Substitutions in a minibinder against PqiC

The target is the membrane integrity-associated transporter subunit PqiC from a Xanthomonadales bacterium.

Target sequence: MKKLSIITLIFLLSGCSSSGKKSIDKLYFRFPEATKNSIDKKIEIKRPQAMGIIGNRPMVVQTKEGGLMQMQHHFWLDSPKVLLQNYLEDTLGKEDETNYVLSSTILNLEKDNNSAVVAIKFLLADKSGNTILNKTYKQQAQINGESISDFAHTAQRLINEIVAQLVDEIQ

Starting minibinder sequence: MFLEILKKIFSEPELRGVYQFRIYEGVALQYEKNKPVVVYVDLEDPDNAKEHKFKTIEEAIEFLIENGYAEKLKEAV

Structure prediction before any mutation:
Amino acid sequence: MKKLSIITLIFLLSGCSSSGKKSIDKLYFRFPEATKNSIDKKIEIKRPQAMGIIGNRPMVVQTKEGGLMQMQHHFWLDSPKVLLQNYLEDTLGKEDETNYVLSSTILNLEKDNNSAVVAIKFLLADKSGNTILNKTYKQQAQINGESISDFAHTAQRLINEIVAQLVDEIQ
Amino acid sequence: MFLEILKKIFSEPELRGVYQFRIYEGVALQYEKNKPVVVYVDLEDPDNAKEHKFKTIEEAIEFLIENGYAEKLKEAV
């Protein structure tokens, strides 16, 4: 049952992707538009890390059996690691001289049934290495609609909400 | 027993593409280009992220056991 269900699900997803790919255009999605939030801290924003394929351009869906798969025709416009770095820089500012370092890891950025799931771990430290904040922000929301565009828009909103929470807490 | 199930899943000849099984937060097993890869991020040091490629799924599982992830493999499914 479990083995057959995993294989059947994988074949169905691959089969649908294979049979439809030759006639289906690829779609590319941005992260949300940033609103600059001036804060007193001058922060070096390091390139985020990500959990393997979460950091790749193809969008990711969780299978019924718990594994993640890449989609064949839906992509982030760039690596989520690059997009998140740019979004954070646009939000917090990019400074030549900094007193703090922000590190981050993308833990979830996937479609799970009819939900979008986003989780990002942030570590803010001063230049002496003292931890100011070390926290995982996770948001999950039901997707309103059935298209992958609906998933992408929901994920964009969750990213915006997560970063807004971060900004509020590091003021 | 969970290790045997995971071996069976990743040894299936019909698996293609890139798939990731999340073992737990910060640790996953991926199947890329016919080779297993362990993905690791240190949640207490987010800049410390690694990917380890192996020739066989058995070697990847052995690596996970050696690094103390054996109990989490039972819960990954």

All structures and binding outcomes here are computed predictions, and none has been tested by experiment.

Step 1. We begin with L43->Y, in a binder loop where the leucine rests against the target's K121. Predicted affinity increases greatly. The binder shifts, and the tyrosine lies against target Q49, A50, M51 and T105, with a backbone hydrogen bond to T105. Binder Y40 takes over from V39 and V41 around target M51 and G52, and the backbone of binder E44 bonds to K121. The broad ring probably anchors this new arrangement. We carry Y43 forward.

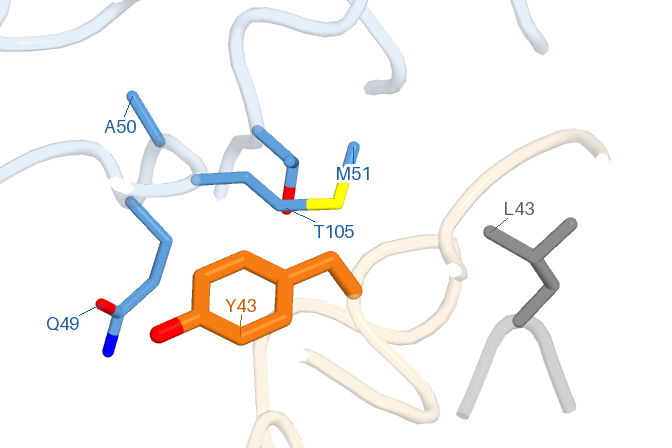
L43->Y beside target Q49, A50, M51 and T105, with the old binder laid onto the new pose, the old side chain gray, the new one orange and target residues blue. Here and below, any dashes link polar atoms that lie close in one sampled model; the text follows the consensus of the predictions, so the two can differ.

Step 2. Next come Y40->T and E44->Q together. Y40, on the binder's third strand, covers target M51 and G52, while loop residue E44 bonds to target K121 through its backbone. The pair is predicted to impair binding severely. Q44 keeps the backbone bond, but T40 has no lasting contact, and binder Y43 loses target Q49. The missing ring is the likelier cause, though the substitutions are not separated.

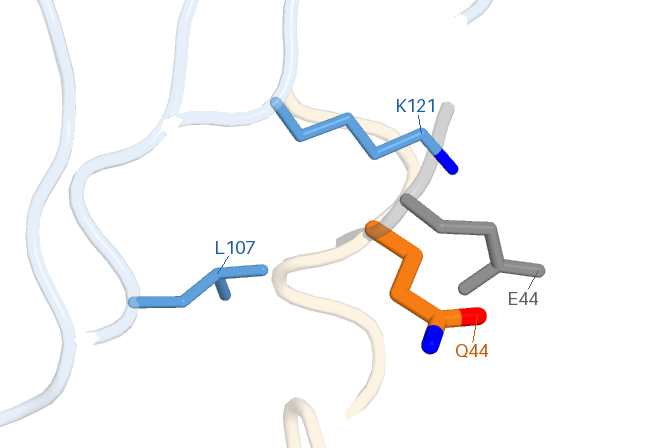
E44->Q with target L107 and K121.

Step 3. Now we make Y43->F and P46->I in the same binder loop. The tyrosine contacts target Q49 to M51 and T105, and the proline sits against target S103 and S104. This variant is expected to be a much weaker binder. It cannot be placed reliably on the target. Either the tyrosine's hydroxyl or the proline's constraint on the loop could matter.

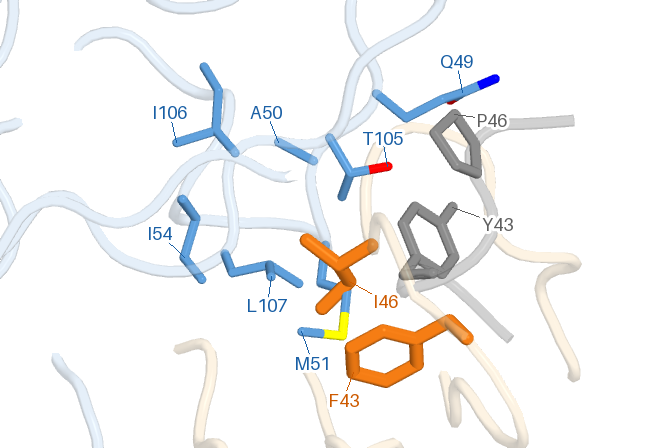
Y43->F and P46->I laid onto the earlier pose, with target Q49 to M51, I54 and T105 to L107.

Step 4. R22->L changes the binder's first strand, where the arginine forms a salt bridge with target E110 and a hydrogen bond to the backbone of target L107. Predicted affinity decreases sharply. The leucine only grazes target M51, and binder Q20 loses its packing against target L68. New contacts around target M69 to M71 evidently do not compensate. This site probably needs a positive partner for E110.

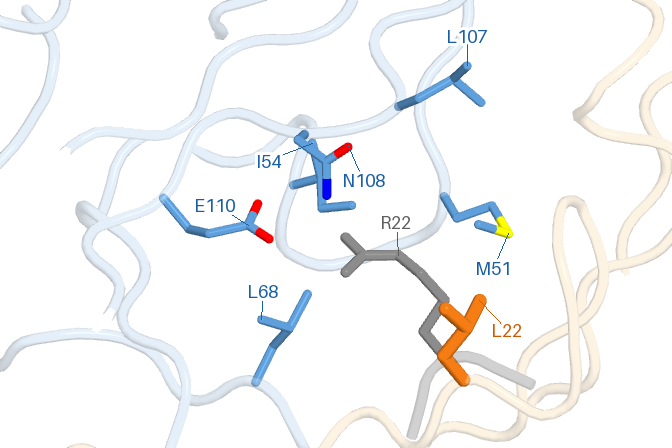
R22->L with target M51, I54, L68, L107, N108 and E110.

Step 5. With A28->S we add a hydroxyl to an alanine on the binder's second strand that touches target M51. The substitution is predicted to be strongly deleterious. Serine hardly reaches the methionine, binder E25 loses target L107, and binder Y43 loses target Q49. A polar group is probably a poor neighbor for the greasy methionine side chain.

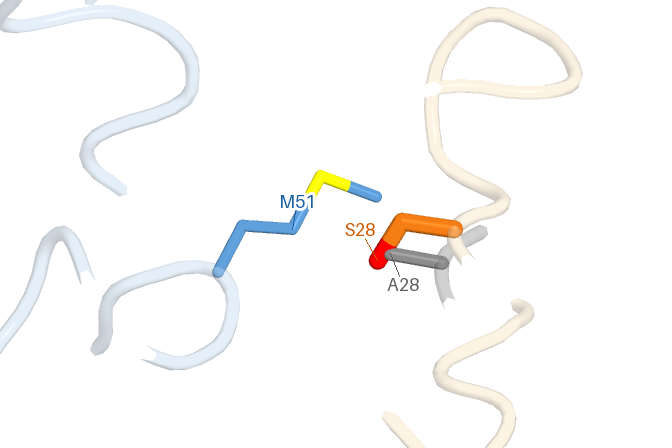
A28->S with target M51.

Step 6. Y43->W enlarges the binder ring that lies against target Q49, A50, M51 and T105. The result is expected to be a far weaker binder than the best design so far. Tryptophan retains the contacts with Q49 to M51 and the backbone bond to T105, but no longer packs against that threonine. The site seems to ask for a particular shape, which extra aromatic surface cannot replace.

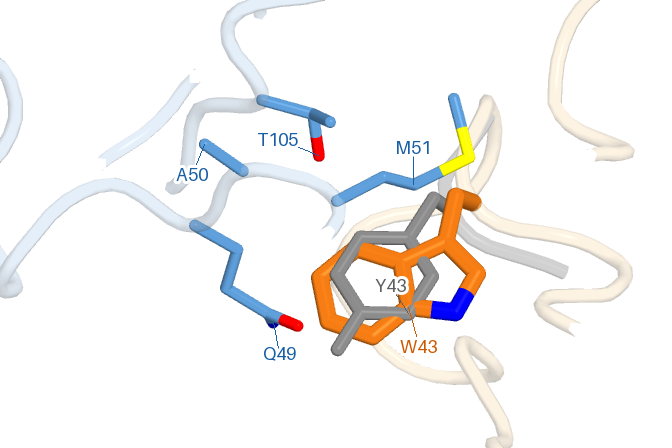
Y43->W with target Q49, A50, M51 and T105.

Step 7. E25->L replaces a glutamate in a binder loop that leans on target L107. This is predicted to impair binding greatly, and no dependable complex emerges. Leucine against leucine sounds like a natural match, and the contacts do not explain the result. The glutamate's reach or charge may matter.

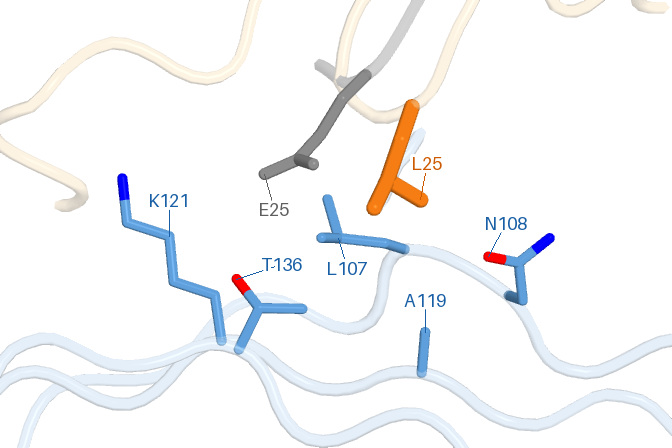
E25->L with target L107, N108, A119, K121 and T136.

Step 8. We pair R16->N with V18->E, both in the loop before the binder's first strand. R16 touches target Q70 and Q72, shares a backbone hydrogen bond with Q70, and sits near the like charge of target K26. V18 touches target I53 and Q70. Together they are predicted to be neutral. N16 makes no persistent contact, and E18 keeps only I53. This edge may be tolerant, or relief of charge repulsion may offset the losses. We keep the design from step 1.

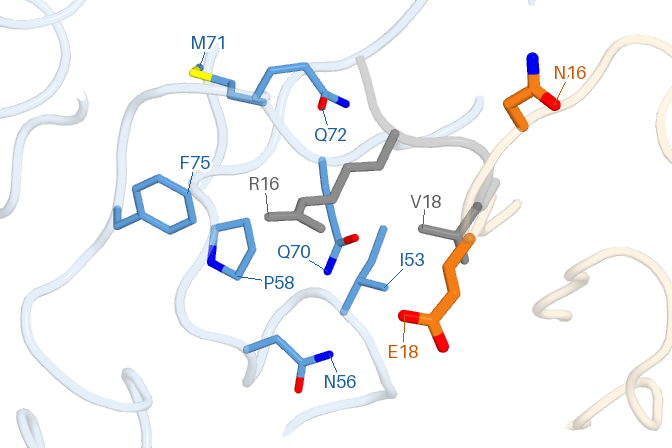
R16->N and V18->E with target I53, N56, P58, Q70 to Q72 and F75.

Step 9. E25->D and Y40->S shorten two binder side chains, the glutamate beside target L107 and the tyrosine over target M51 and G52. Predicted affinity decreases steeply. D25 no longer holds L107, and S40 just brushes G52. Both probably lack the necessary reach, but we cannot divide the loss between them.

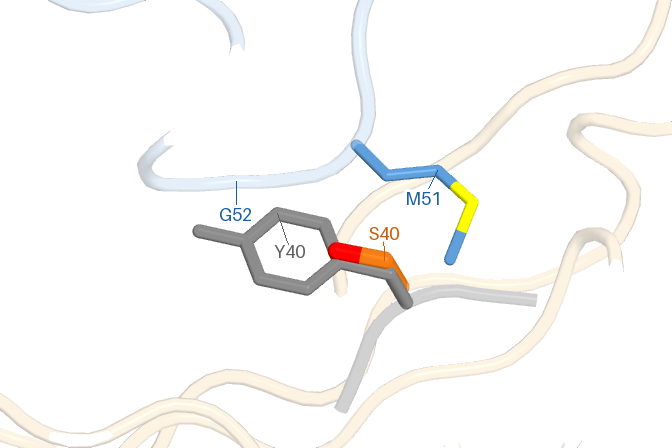
Y40->S with target M51 and G52.

Step 10. Y43->R puts a flexible, charged side chain in place of the binder ring at target Q49 to M51 and T105. We expect a much weaker binder. The pose moves, leaving the arginine with only a backbone hydrogen bond to target K121. Binder Y40 loses target M51, and binder V18 loses target I53. This supports the idea that the tyrosine helps position the whole binder.

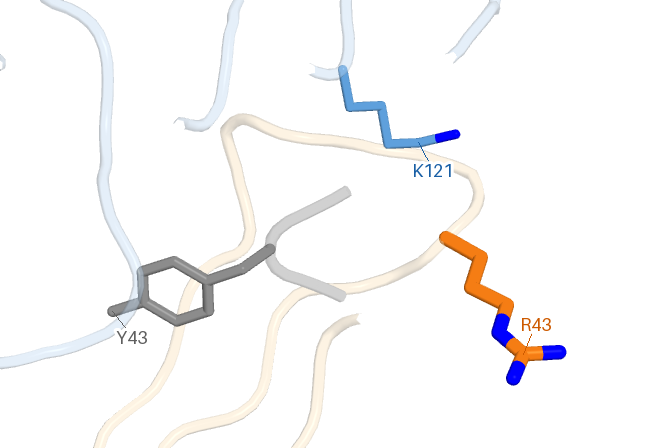
Y43->R with target K121, the old binder laid onto the new pose.

Step 11. Here we combine Y24->K and A49->P. Y24, on the binder's first strand, has no consistent target contact, and A49, in a loop, touches the target's Q49. The pair is predicted to improve binding. K24 also stays clear of the target, and the proline keeps the contact with Q49, so contacts do not account for the gain. Proline may stiffen the loop, or lysine may improve the charge balance. Neither is tested alone, and both join Y43 in the best design so far.

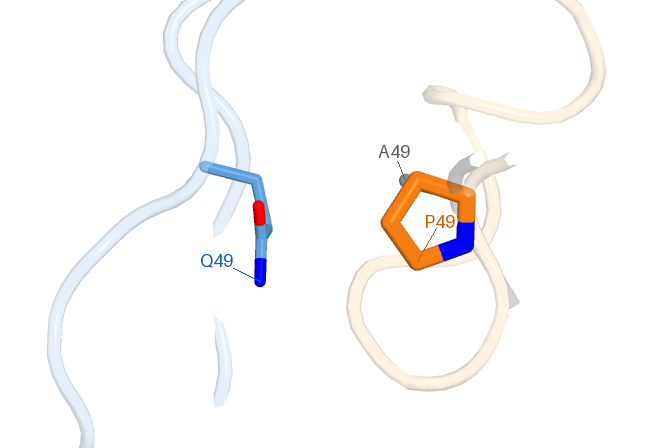
A49->P with target Q49.

Step 12. From that design we make R22->F and P46->N. The binder's arginine pairs with target E110, and its proline rests against target S103, S104 and L123. The combination is predicted to be highly deleterious, and its placement on the target is uncertain. Given step 4, losing the charge could be enough, so we learn little about the proline itself.

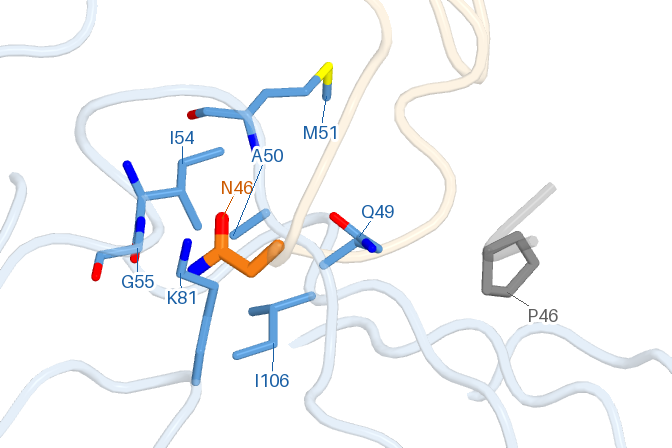
P46->N laid onto the earlier pose, with target Q49 to M51, I54, G55, K81 and I106.

Step 13. E14->D and R22->K both preserve charge. E14 lies in a binder loop with no regular target contact, while R22 forms the salt bridge to target E110. Predicted affinity decreases drastically. The variant has no trustworthy bound position, and this step alone cannot tell us which substitution is responsible.

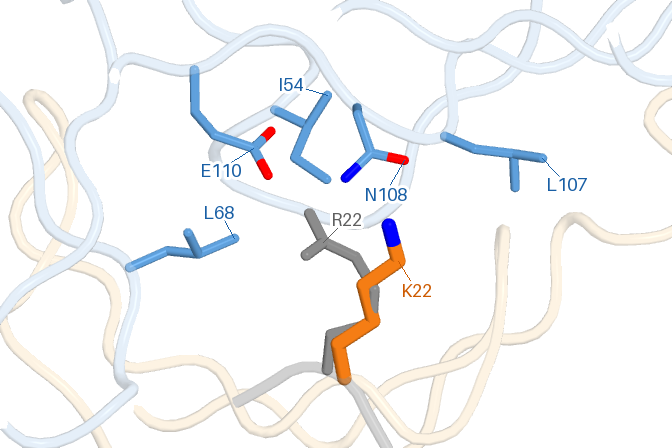
R22->K laid onto the earlier pose, with target I54, L68, L107, N108 and E110.

Step 14. We take E14->D by itself, shortening that same loop glutamate, which has no lasting partner on the target. It is predicted to impair binding severely, again with no reliable complex. This substitution is therefore sufficient for a loss like that in step 13. Interface contacts offer no explanation, though aspartate might alter the loop leading to the binder's first strand.

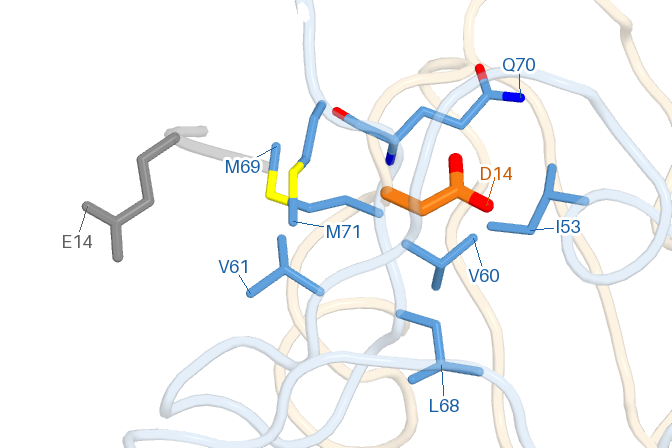
E14->D laid onto the earlier pose, with target I53, V60, V61 and L68 to M71.

Step 15. Now R22->K stands alone, at the binder's salt bridge with target E110. Predicted affinity is essentially unchanged. Lysine keeps the bridge and touches target L68, while binder Y19 gains a hydrogen bond to target T63. Set beside leucine and phenylalanine, this suggests that a long, positive side chain is what counts. With no clear gain, we retain arginine.

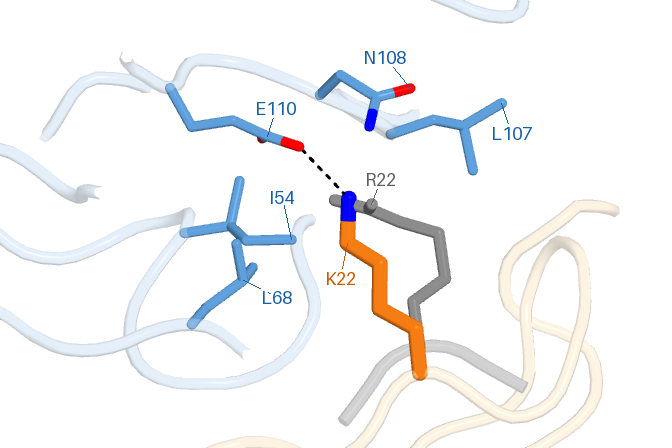
R22->K with target I54, L68, L107, N108 and E110.

Step 16. I9->H comes together with E14->D. I9, on the binder's first helix, touches target E65, and E14 has no sustained target contact. The variant is expected to be a far weaker binder, and how it would dock is unclear. Because E14->D does this on its own, we cannot judge the histidine.

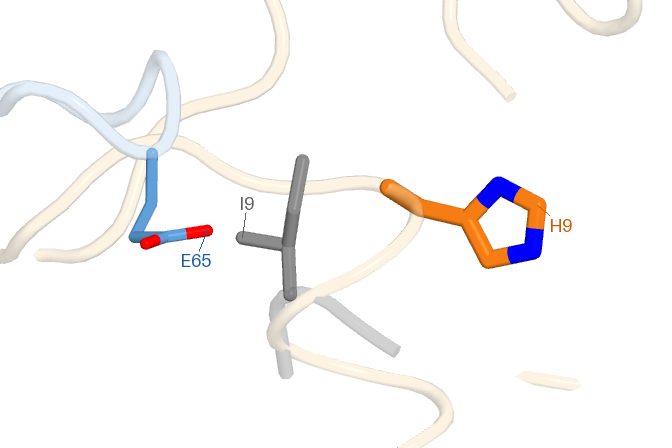
I9->H laid onto the earlier pose, with target E65.

Step 17. Y43->I exchanges the binder ring against target Q49 to M51 and T105 for a branched aliphatic side chain. The change is predicted to be strongly deleterious. No convincing bound arrangement is found. As with the original leucine, a hydrophobic side chain without the tyrosine's flat shape and reach seems insufficient.

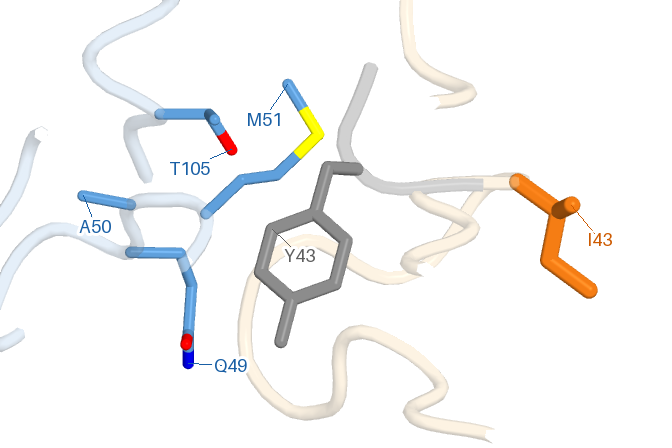
Y43->I laid onto the earlier pose, with target Q49, A50, M51 and T105.

The best design overall is the one from step 11, carrying Y24->K, L43->Y and A49->P. Its interface is modelled with confidence, and it is expected to be a much stronger binder than the starting design.

Final sequence: MFLEILKKIFSEPELRGVYQFRIKEGVALQYEKNKPVVVYVDYEDPDNPKEHKFKTIEEAIEFLIENGYAEKLKEAV

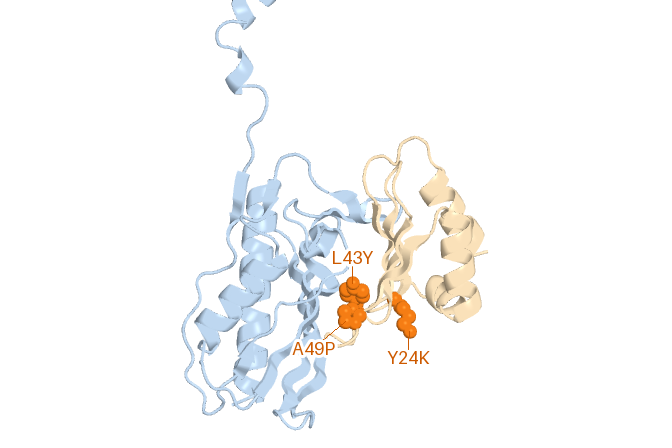
The final complex, with the target pale blue, the binder pale orange and the side chains that differ from the start as orange spheres.

So what does this target want? The predictions favor close packing around its M51 loop. That means tyrosine at binder position 43, reaching across to target T105, and a small nonpolar alanine at 28. They probably also favor a large ring at 40, although that position only changes alongside others. Binder position 22 calls for arginine or lysine facing target E110, and glutamate is the preferred residue of those tried at 25, beside target L107.

Around this core, the modelled interface includes binder Q20 bonding to the backbones of target M51 and L68, Q30 bonding to the backbone of target I53, and D47 pairing with target K46. None of these is varied. Binder K24 and P49 are favored as a pair, P46 is sensible to keep although never tested alone, and positions 16 and 18 appear to have some latitude.

The predictions argue against leucine, isoleucine, tryptophan or arginine at binder position 43, serine at 28, leucine at 25, and removing the positive charge at 22. They also disfavor aspartate at 14, a conservative substitution that is costly in the models even though the original glutamate has no regular contact with the target.